Researcher: The surface in question, on a bacterial BrnT family toxin, spans helices, strands and loops, and the binder meant to cover it is a 91-residue minibinder.

The target sequence is MYNKLRIVFDPEKDKQNQIKHQGVSLIEAVDFDWCEAVYIKDKRRDYGEHRVIAFGILNNRLFVVVFVDRENERRVISLRKANFREVKRYAQT

The starting binder is MSREEERRIMYEVLRRFAPYLRSRGLSPRTAAVILDLFYFLVMGDENEEEEEASFEEALSFMDSFLEEFGLDPEEVFEAMLQFMDRILRSQ

Folding the sequences together gives this model.
């Protein structure tokens, strides 16, 4: 049964994420609440892959994850705290 | 105090306030929203996006949101400030 998804990420992307997003490491996506998350397709530009954006709870806070799924792996590209507008929108859904 | 130290203190405040909100019967979803709104009211929006939300807008939304869940905004703010004071006195 599918009781967990394998979270993977590029160590260089993780370093960049921590620099850009107040020390947040991509490894924390392991504890992200994927089950209750809200998902939308990332259409900000053509990445050559099917990127998805998830809004969900991590450490009692709202986070935003960008990822790509392949086979049984979820490749996390970025992870950050939601801003005020995202929290407000999330609260109204 | 440095911005990084302020952030560390706020994370500690939120960590201690989360169980308080949960003990009031709030879902993890609702609790997370309240914690994030309180963070914005104290620290502002630290993301790369423009500073669009005013303190007044955030406060108004917080009050309405708390009332929607049957909570008294003054009581909740007082509890949060008490946690903050306790943390600051322990530093």
């Amino acid at each position: 049964m599918y009781n967990k998804l394998r979270i993977v990420f590029d160590p260089e992307k993780d370093k960049q994420n921590q620099i850009k997003h107040q020390g947040v490491s991509l490894i924390e996506a392991v504890d992200f609440d994927w089950c209750e998350a809200v998902y939308i397709k990332d259409k900000r530009r053509d990445y050559g892959e099917h990127r998805v954006i998830a809004f969900g709870i991590l450490n009692n806070r709202l986070f935003v994850v960008v990822f790509v799924d392949r086979e049984n792996e979820r490749r996390v590209i970025s992870l950050r705290k939601a801003n005020f507008r995202e929290v407000k929108r999330y609260a109204q859904t | 105090m440095s911005r990084e130290e302020e952030r560390r203190i706020m994370y500690e405040v939120l960590r201690r306030f989360a169980p308080y909100l949960r003990s009031r019967g709030l879902s993890p979803r609702t609790a997370a929203v309240i914690l994030d709104l309180f963070y914005f009211l104290v620290m502002g929006d630290e993301n790369e996006e423009e500073e669009e939300a005013s303190f007044e807008e955030a406060l108004s939304f917080m009050d309405s949101f708390l009332e929607e869940f049957g909570l008294d905004p003054e009581e909740v703010f007082e509890a949060m400030l008490q946690f903050m004071d306790r943390i600051l006195r322990s530093q």

Modeller: All structures and outcomes here are predictions, untested by experiment. The starting binder, our first running best, cannot be placed reliably on the target. Mutations are always in the binder, and the partners they touch are the target's.

Researcher: How does proline 28 to arginine, in helix 2, affect the favourability of binding?

Modeller: Predicted favourability goes up, making this the running best. The binder now settles into place, with Arg28 salt-bridged to target Asp33. Removing a proline may also steady the helix.

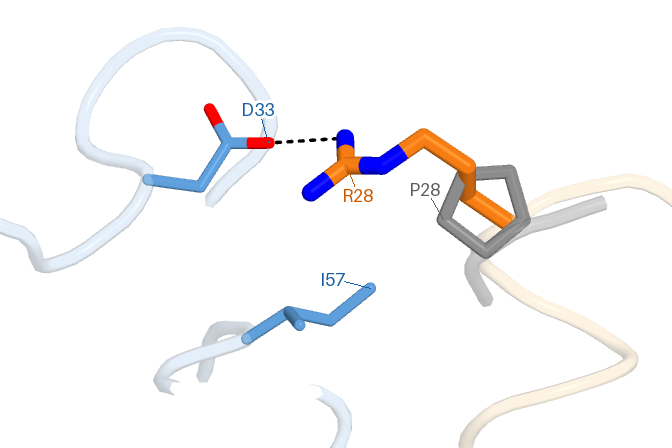
Proline 28 to arginine near Asp33 and Ile57, with the old side chain gray, the new one orange and target residues blue. Only one of the repeated predictions is pictured each time, with dashes for its possible hydrogen bonds; the description keeps to bonds found in a majority of the models.

Researcher: Is binding better or worse with arginine 29 to leucine plus, in a loop, glutamate 48 to lysine?

Modeller: Worse, as modelled, and the placement becomes uncertain. Arg29 hydrogen-bonds to target Tyr90 and Thr93, which leucine's side chain cannot do, and Glu48 bonds to Asn83. Either loss could matter.

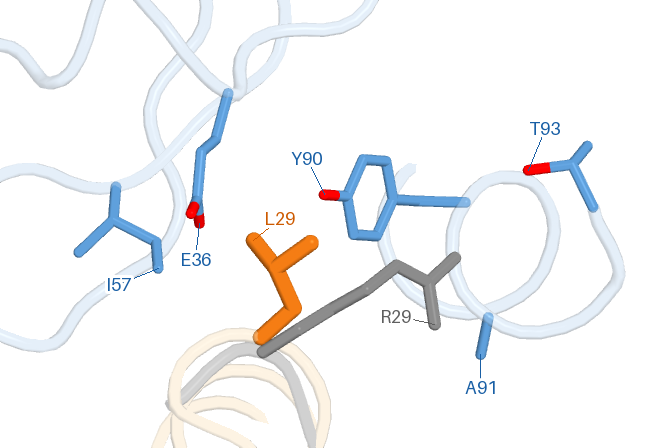
Arginine 29 to leucine, with target Tyr90, Ala91 and Thr93.

Researcher: Is arginine 29 to lysine with alanine 32 to valine an upgrade?

Modeller: Yes, a large predicted upgrade, and both carry forward. Lys29 keeps arginine's hydrogen bonds and also touches target Ala91. Where alanine reaches only Ile57, Val32 also meets Asn60, Arg61 and Leu62.

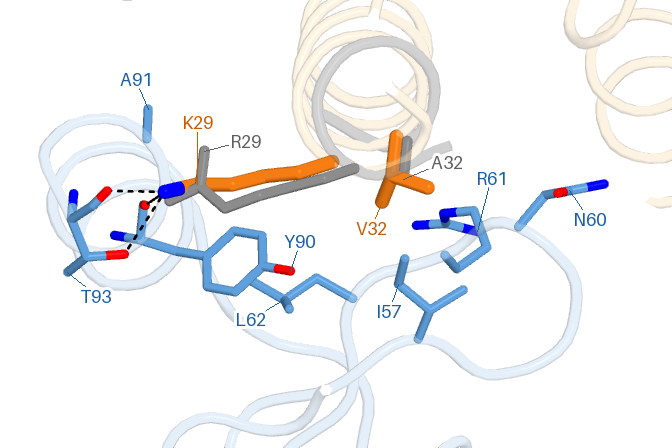
Arginine 29 to lysine and alanine 32 to valine, with target Ile57, Leu62, Tyr90 and Thr93.

Researcher: Does phenylalanine 40 to leucine, in helix 2, outperform the running best?

Modeller: No, it is predicted to underperform. The ring lies against target Asn83, Phe84 and Val87, while leucine keeps only Phe84. The reduced coverage may cost something in this setting.

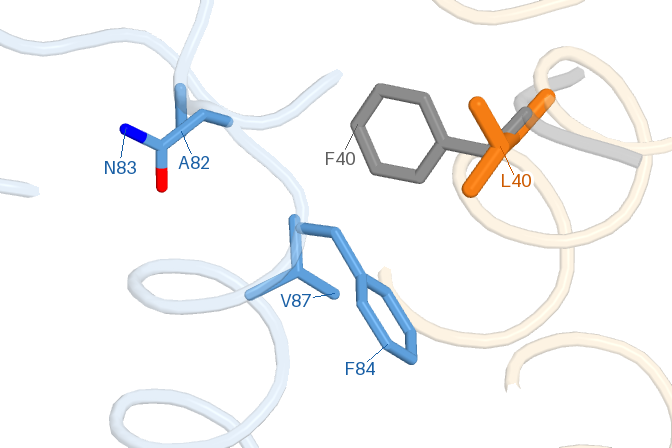
Phenylalanine 40 to leucine, with target Asn83, Phe84 and Val87.

Researcher: Weaker or stronger with valine 32 to alanine?

Modeller: Weaker, by prediction. Contact shrinks back to target Ile57. This isolates valine's contribution: its extra methyl groups probably fill space against the target's strands.

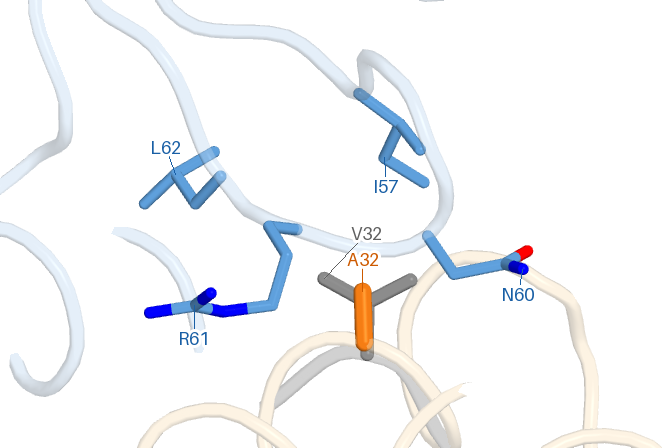
Valine 32 to alanine, with target Ile57, Asn60, Arg61 and Leu62.

Researcher: What does phenylalanine 61 to tryptophan, in helix 3, do to favourability?

Modeller: It goes down in the prediction. Tryptophan adds target Phe84 to Lys88 and Ala91, but binder Val32 loses Leu62, and Phe40 loses Asn83 and Phe84. The bulkier ring may shift the binder.

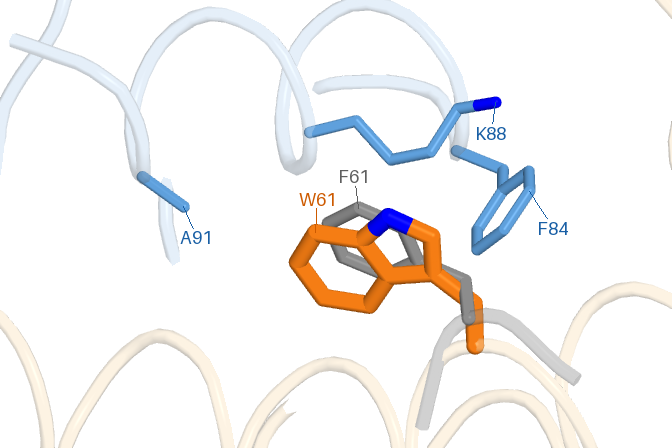
Phenylalanine 61 to tryptophan, with target Phe84, Lys88 and Ala91.

Researcher: Better or worse with arginine 15 to glutamine, asparagine 47 to glutamate and glutamate 48 to aspartate?

Modeller: Better, as computed, so all three stay. In helix 1, Gln15 gains a hydrogen bond to target Asn60. Glu47 trades a backbone bond with Lys81 for one to His21 and nestles against Arg80 and Lys81, basic neighbours that should suit an acid. Asp48 only grazes the target. The credit cannot be divided.

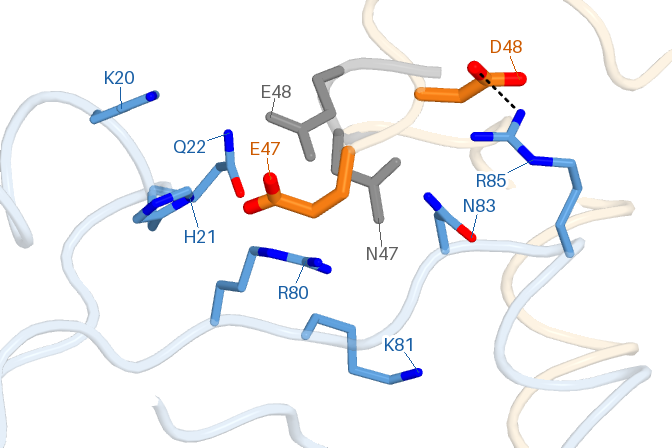
Asparagine 47 to glutamate and glutamate 48 to aspartate, with target His21, Arg80, Lys81 and Asn83.

Researcher: Is lysine 29 to methionine with glutamate 52 to arginine an upgrade?

Modeller: No, a predicted downgrade. Methionine touches target Tyr90 but loses lysine's hydrogen bonds, and reversing the charge at loop position 52 removes a salt bridge with Arg85.

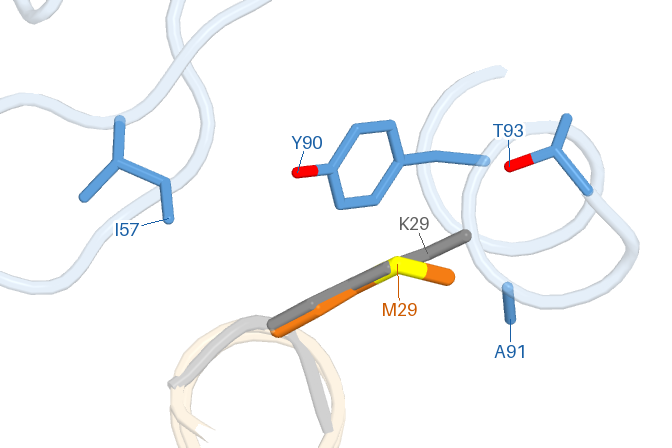
Lysine 29 to methionine, with target Tyr90, Ala91 and Thr93.

Researcher: Does a mutant with alanine 18 to methionine, glutamate 46 to tyrosine and glutamate 57 to phenylalanine beat the running best?

Modeller: No, it is predicted to fall far short. Met18 gains firmer contact with target Asn60, but position 46 moves from Gln22 to Phe84, and position 57 loses Phe84. Binder Lys29 also loses its bond to Tyr90, so the added bulk may disturb the fit.

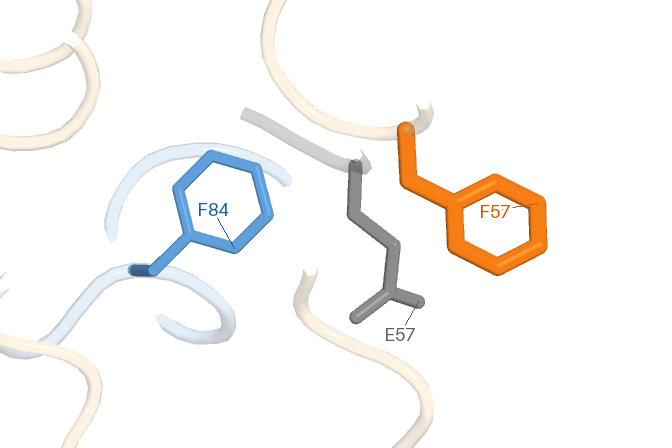
Glutamate 57 to phenylalanine, with target Phe84.

Researcher: Weaker or stronger with aspartate 36 to isoleucine and phenylalanine 61 to asparagine?

Modeller: Far weaker, as modelled, with no dependable placement. Asp36, in helix 2, hydrogen-bonds to the backbone of target Leu62, and Phe61 rests on Phe84 and Lys88. The mutant gives up both the polar group and the ring.

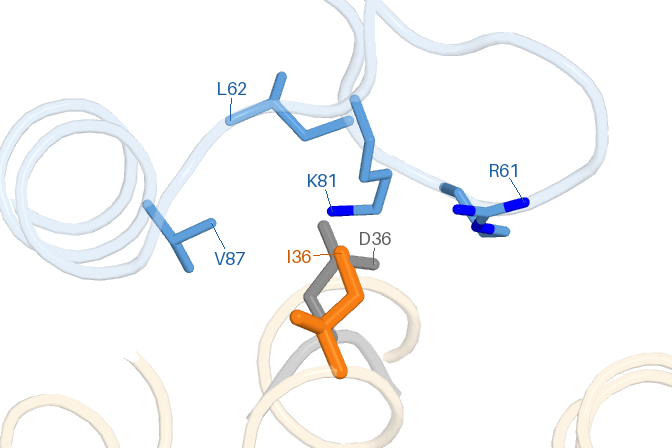
Aspartate 36 to isoleucine, overlaid on the earlier design's pose, with target Arg61, Leu62 and Val87.

Researcher: How does favourability respond to lysine 29 to glutamine, alanine 53 to methionine and phenylalanine 61 to aspartate?

Modeller: The prediction drops sharply. Gln29 loses the bonds to target Tyr90 and Thr93, while position 53 still touches Phe84. Asp61 gains a salt bridge with Lys88 but gives up the ring's packing, probably a poor exchange.

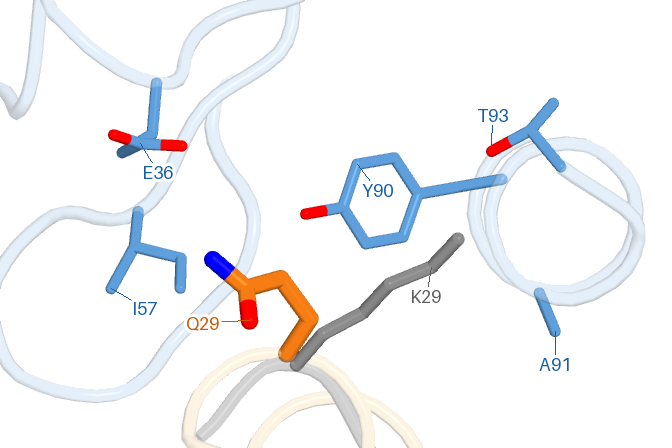
Lysine 29 to glutamine, with target Tyr90, Ala91 and Thr93.

Researcher: Better or worse with arginine 28 to lysine?

Modeller: Neither; predicted binding is about equal, so arginine stays. Lysine keeps the contact with target Ile57 without bridging to Asp33, suggesting that the bridge is dispensable.

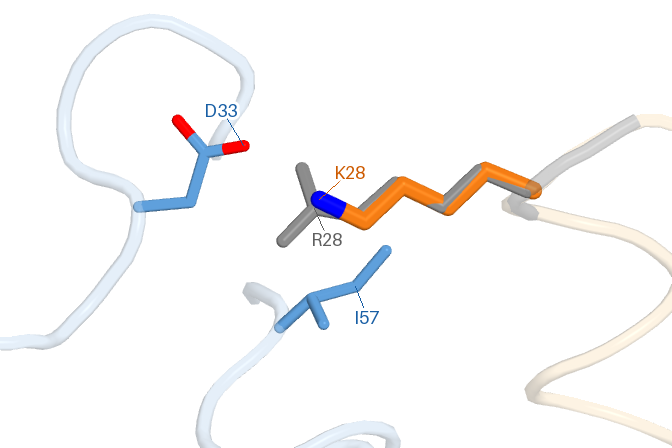
Arginine 28 to lysine, with target Asp33 and Ile57.

Researcher: Is combining arginine 28 to leucine, phenylalanine 40 to isoleucine and alanine 53 to proline an upgrade?

Modeller: Yes, a predicted upgrade and the new running best. Leu28 keeps only target Ile57, and Ile40 only Phe84, as leucine did at 40. Pro53 still touches Phe84 and might stiffen its loop. The salt bridge to Arg85 passes from binder Glu52 to Glu51. These contacts don't explain the gain.

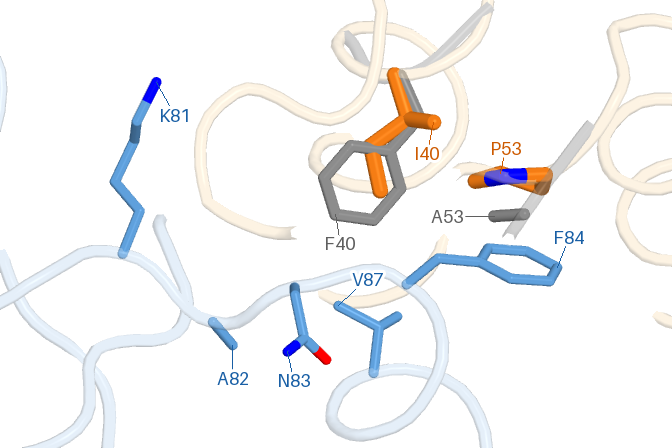
Phenylalanine 40 to isoleucine and alanine 53 to proline, with target Asn83, Phe84 and Val87.

Researcher: Does tyrosine 39 to tryptophan with phenylalanine 61 to tyrosine outperform the running best?

Modeller: No, predicted performance is on par, and neither is kept. Trp39 stays against target Arg61 but loses a hydrogen bond to Lys81. Tyr61 preserves the ring's contacts with Phe84 and Lys88.

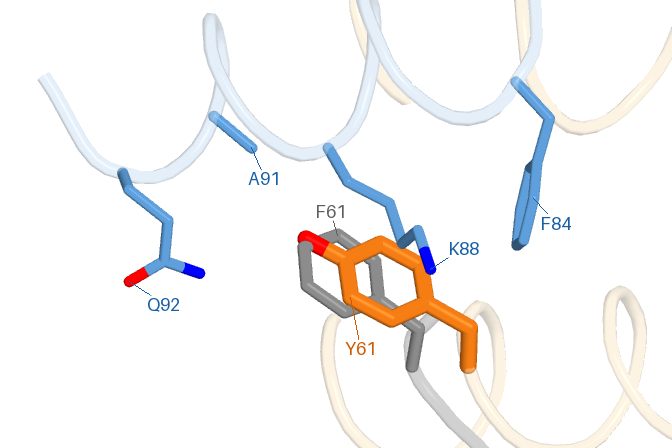
Phenylalanine 61 to tyrosine, with target Phe84 and Lys88.

Researcher: Weaker or stronger with leucine 14 to phenylalanine and leucine 28 to glutamine?

Modeller: Weaker, by prediction. Position 14 still touches target Arg61 and position 28 still touches Ile57, so the contacts leave the cause open.

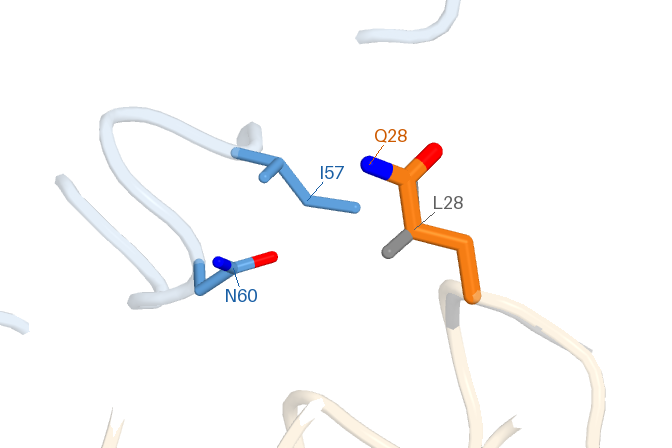
Leucine 28 to glutamine, with target Ile57 and Asn60.

Researcher: How does aspartate 36 to methionine affect favourability?

Modeller: Computed favourability falls steeply. Methionine lies against target Arg61 and Leu62, but loses Val87, the salt bridge with Arg61 and the hydrogen bond to Leu62's backbone. That backbone probably needs a polar partner.

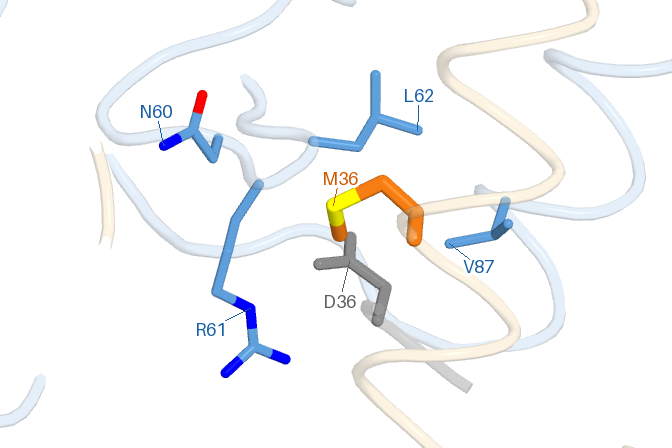
Aspartate 36 to methionine, with target Arg61, Leu62 and Val87.

Researcher: Better or worse with tyrosine 11 to leucine, aspartate 36 to glutamate and glutamate 47 to methionine?

Modeller: Worse, as modelled. Position 11 only brushes the target either way, and the longer Glu36 keeps aspartate's polar bonds. Met47 loses the hydrogen bond to target His21, a plausible but unisolated cause.

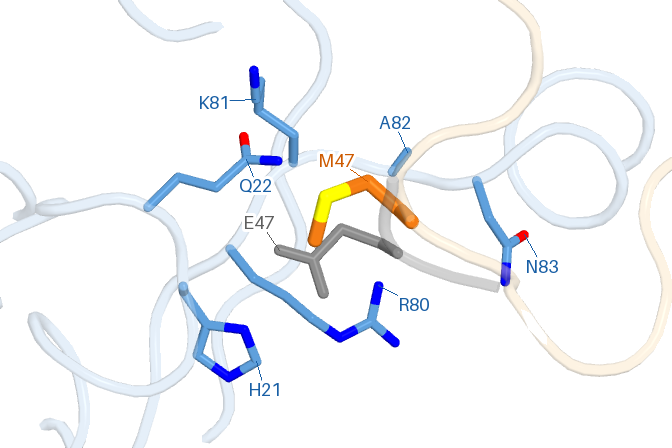
Glutamate 47 to methionine, with target His21, Arg80 and Lys81.

Researcher: Is leucine 37 to arginine with phenylalanine 65 to tyrosine an upgrade?

Modeller: No, a large predicted downgrade, and the binder's position becomes unclear. Leu37 sits against target Phe84 and Val87, and Phe65 against Ala91. Burying a charge or a hydroxyl on this nonpolar patch is probably costly.

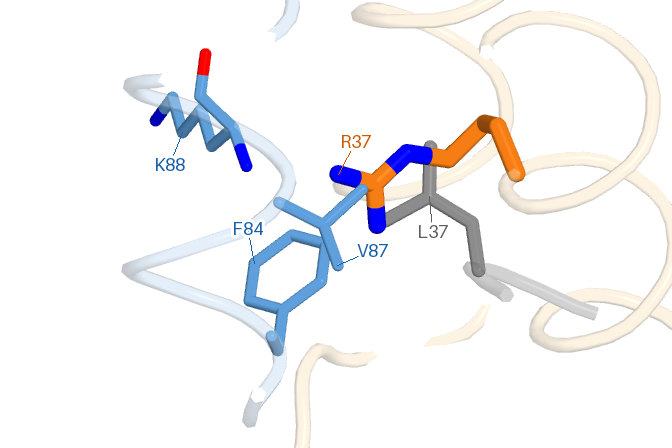
Leucine 37 to arginine, with target Phe84, Val87 and Lys88.

Researcher: Does leucine 28 to arginine with aspartate 36 to serine outperform the running best?

Modeller: Yes, it is predicted to, and both are kept. Arg28 restores the bridge to target Asp33. Ser36 gives up the bridge to Arg61 but still bonds to Leu62's backbone, so a small polar group seems sufficient. Neither mutation can claim the gain alone.

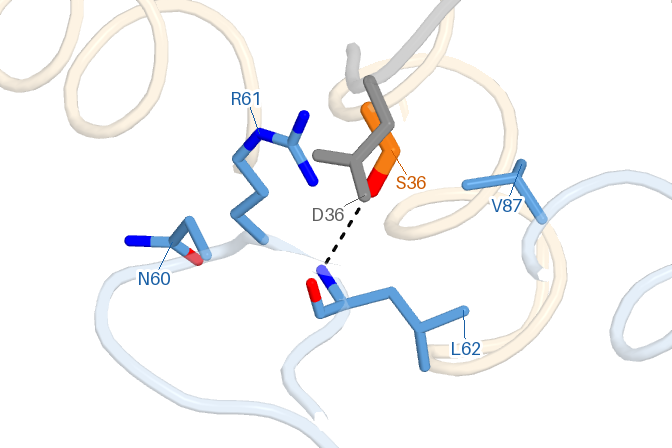
Aspartate 36 to serine, with target Arg61, Leu62 and Val87.

Researcher: Which design is best overall?

Modeller: That last mutant, predicted to bind far better than the start, with a confidently modelled interface.

Its sequence is MSREEERRIMYEVLQRFAPYLRSRGLSRKTAVVILSLFYILVMGDEEDEEEEPSFEEALSFMDSFLEEFGLDPEEVFEAMLQFMDRILRSQ

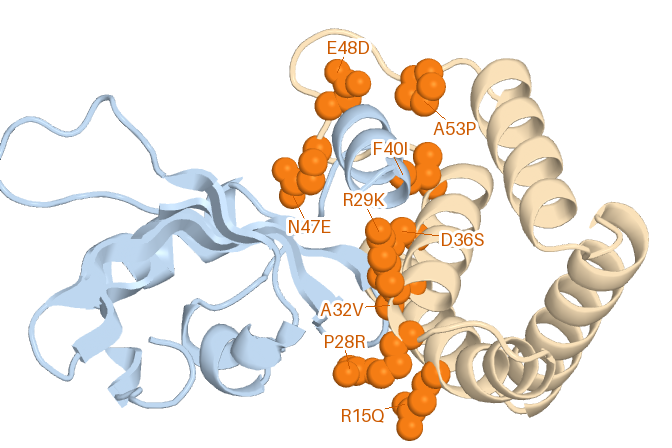
The final complex, with the target pale blue, the binder pale orange and side chains that differ from the start as orange spheres.

Researcher: What does this target want from a binder?

Modeller: The predictions favour an interface carried by helix 2. They prefer lysine at binder position 29, bonding to target Tyr90 and Thr93; valine at 32, against Ile57 and Leu62; and a small polar residue at 36 for Leu62's backbone. Position 28 is more tolerant, with arginine able to reach Asp33.

The target's Phe84, Val87 and Ala91 suit nonpolar partners, supplied by binder Leu37, Ile40, Phe61 and Phe65. Binder Glu47 complements the target's His21, Arg80 and Lys81.

The predictions disfavour alanine at 32, nonpolar residues at 36 and tryptophan at 61. Less certainly, since these come in combinations, they argue against removing the positive charge at 29, adding one at 37 or replacing the ring at 61 with a small polar side chain.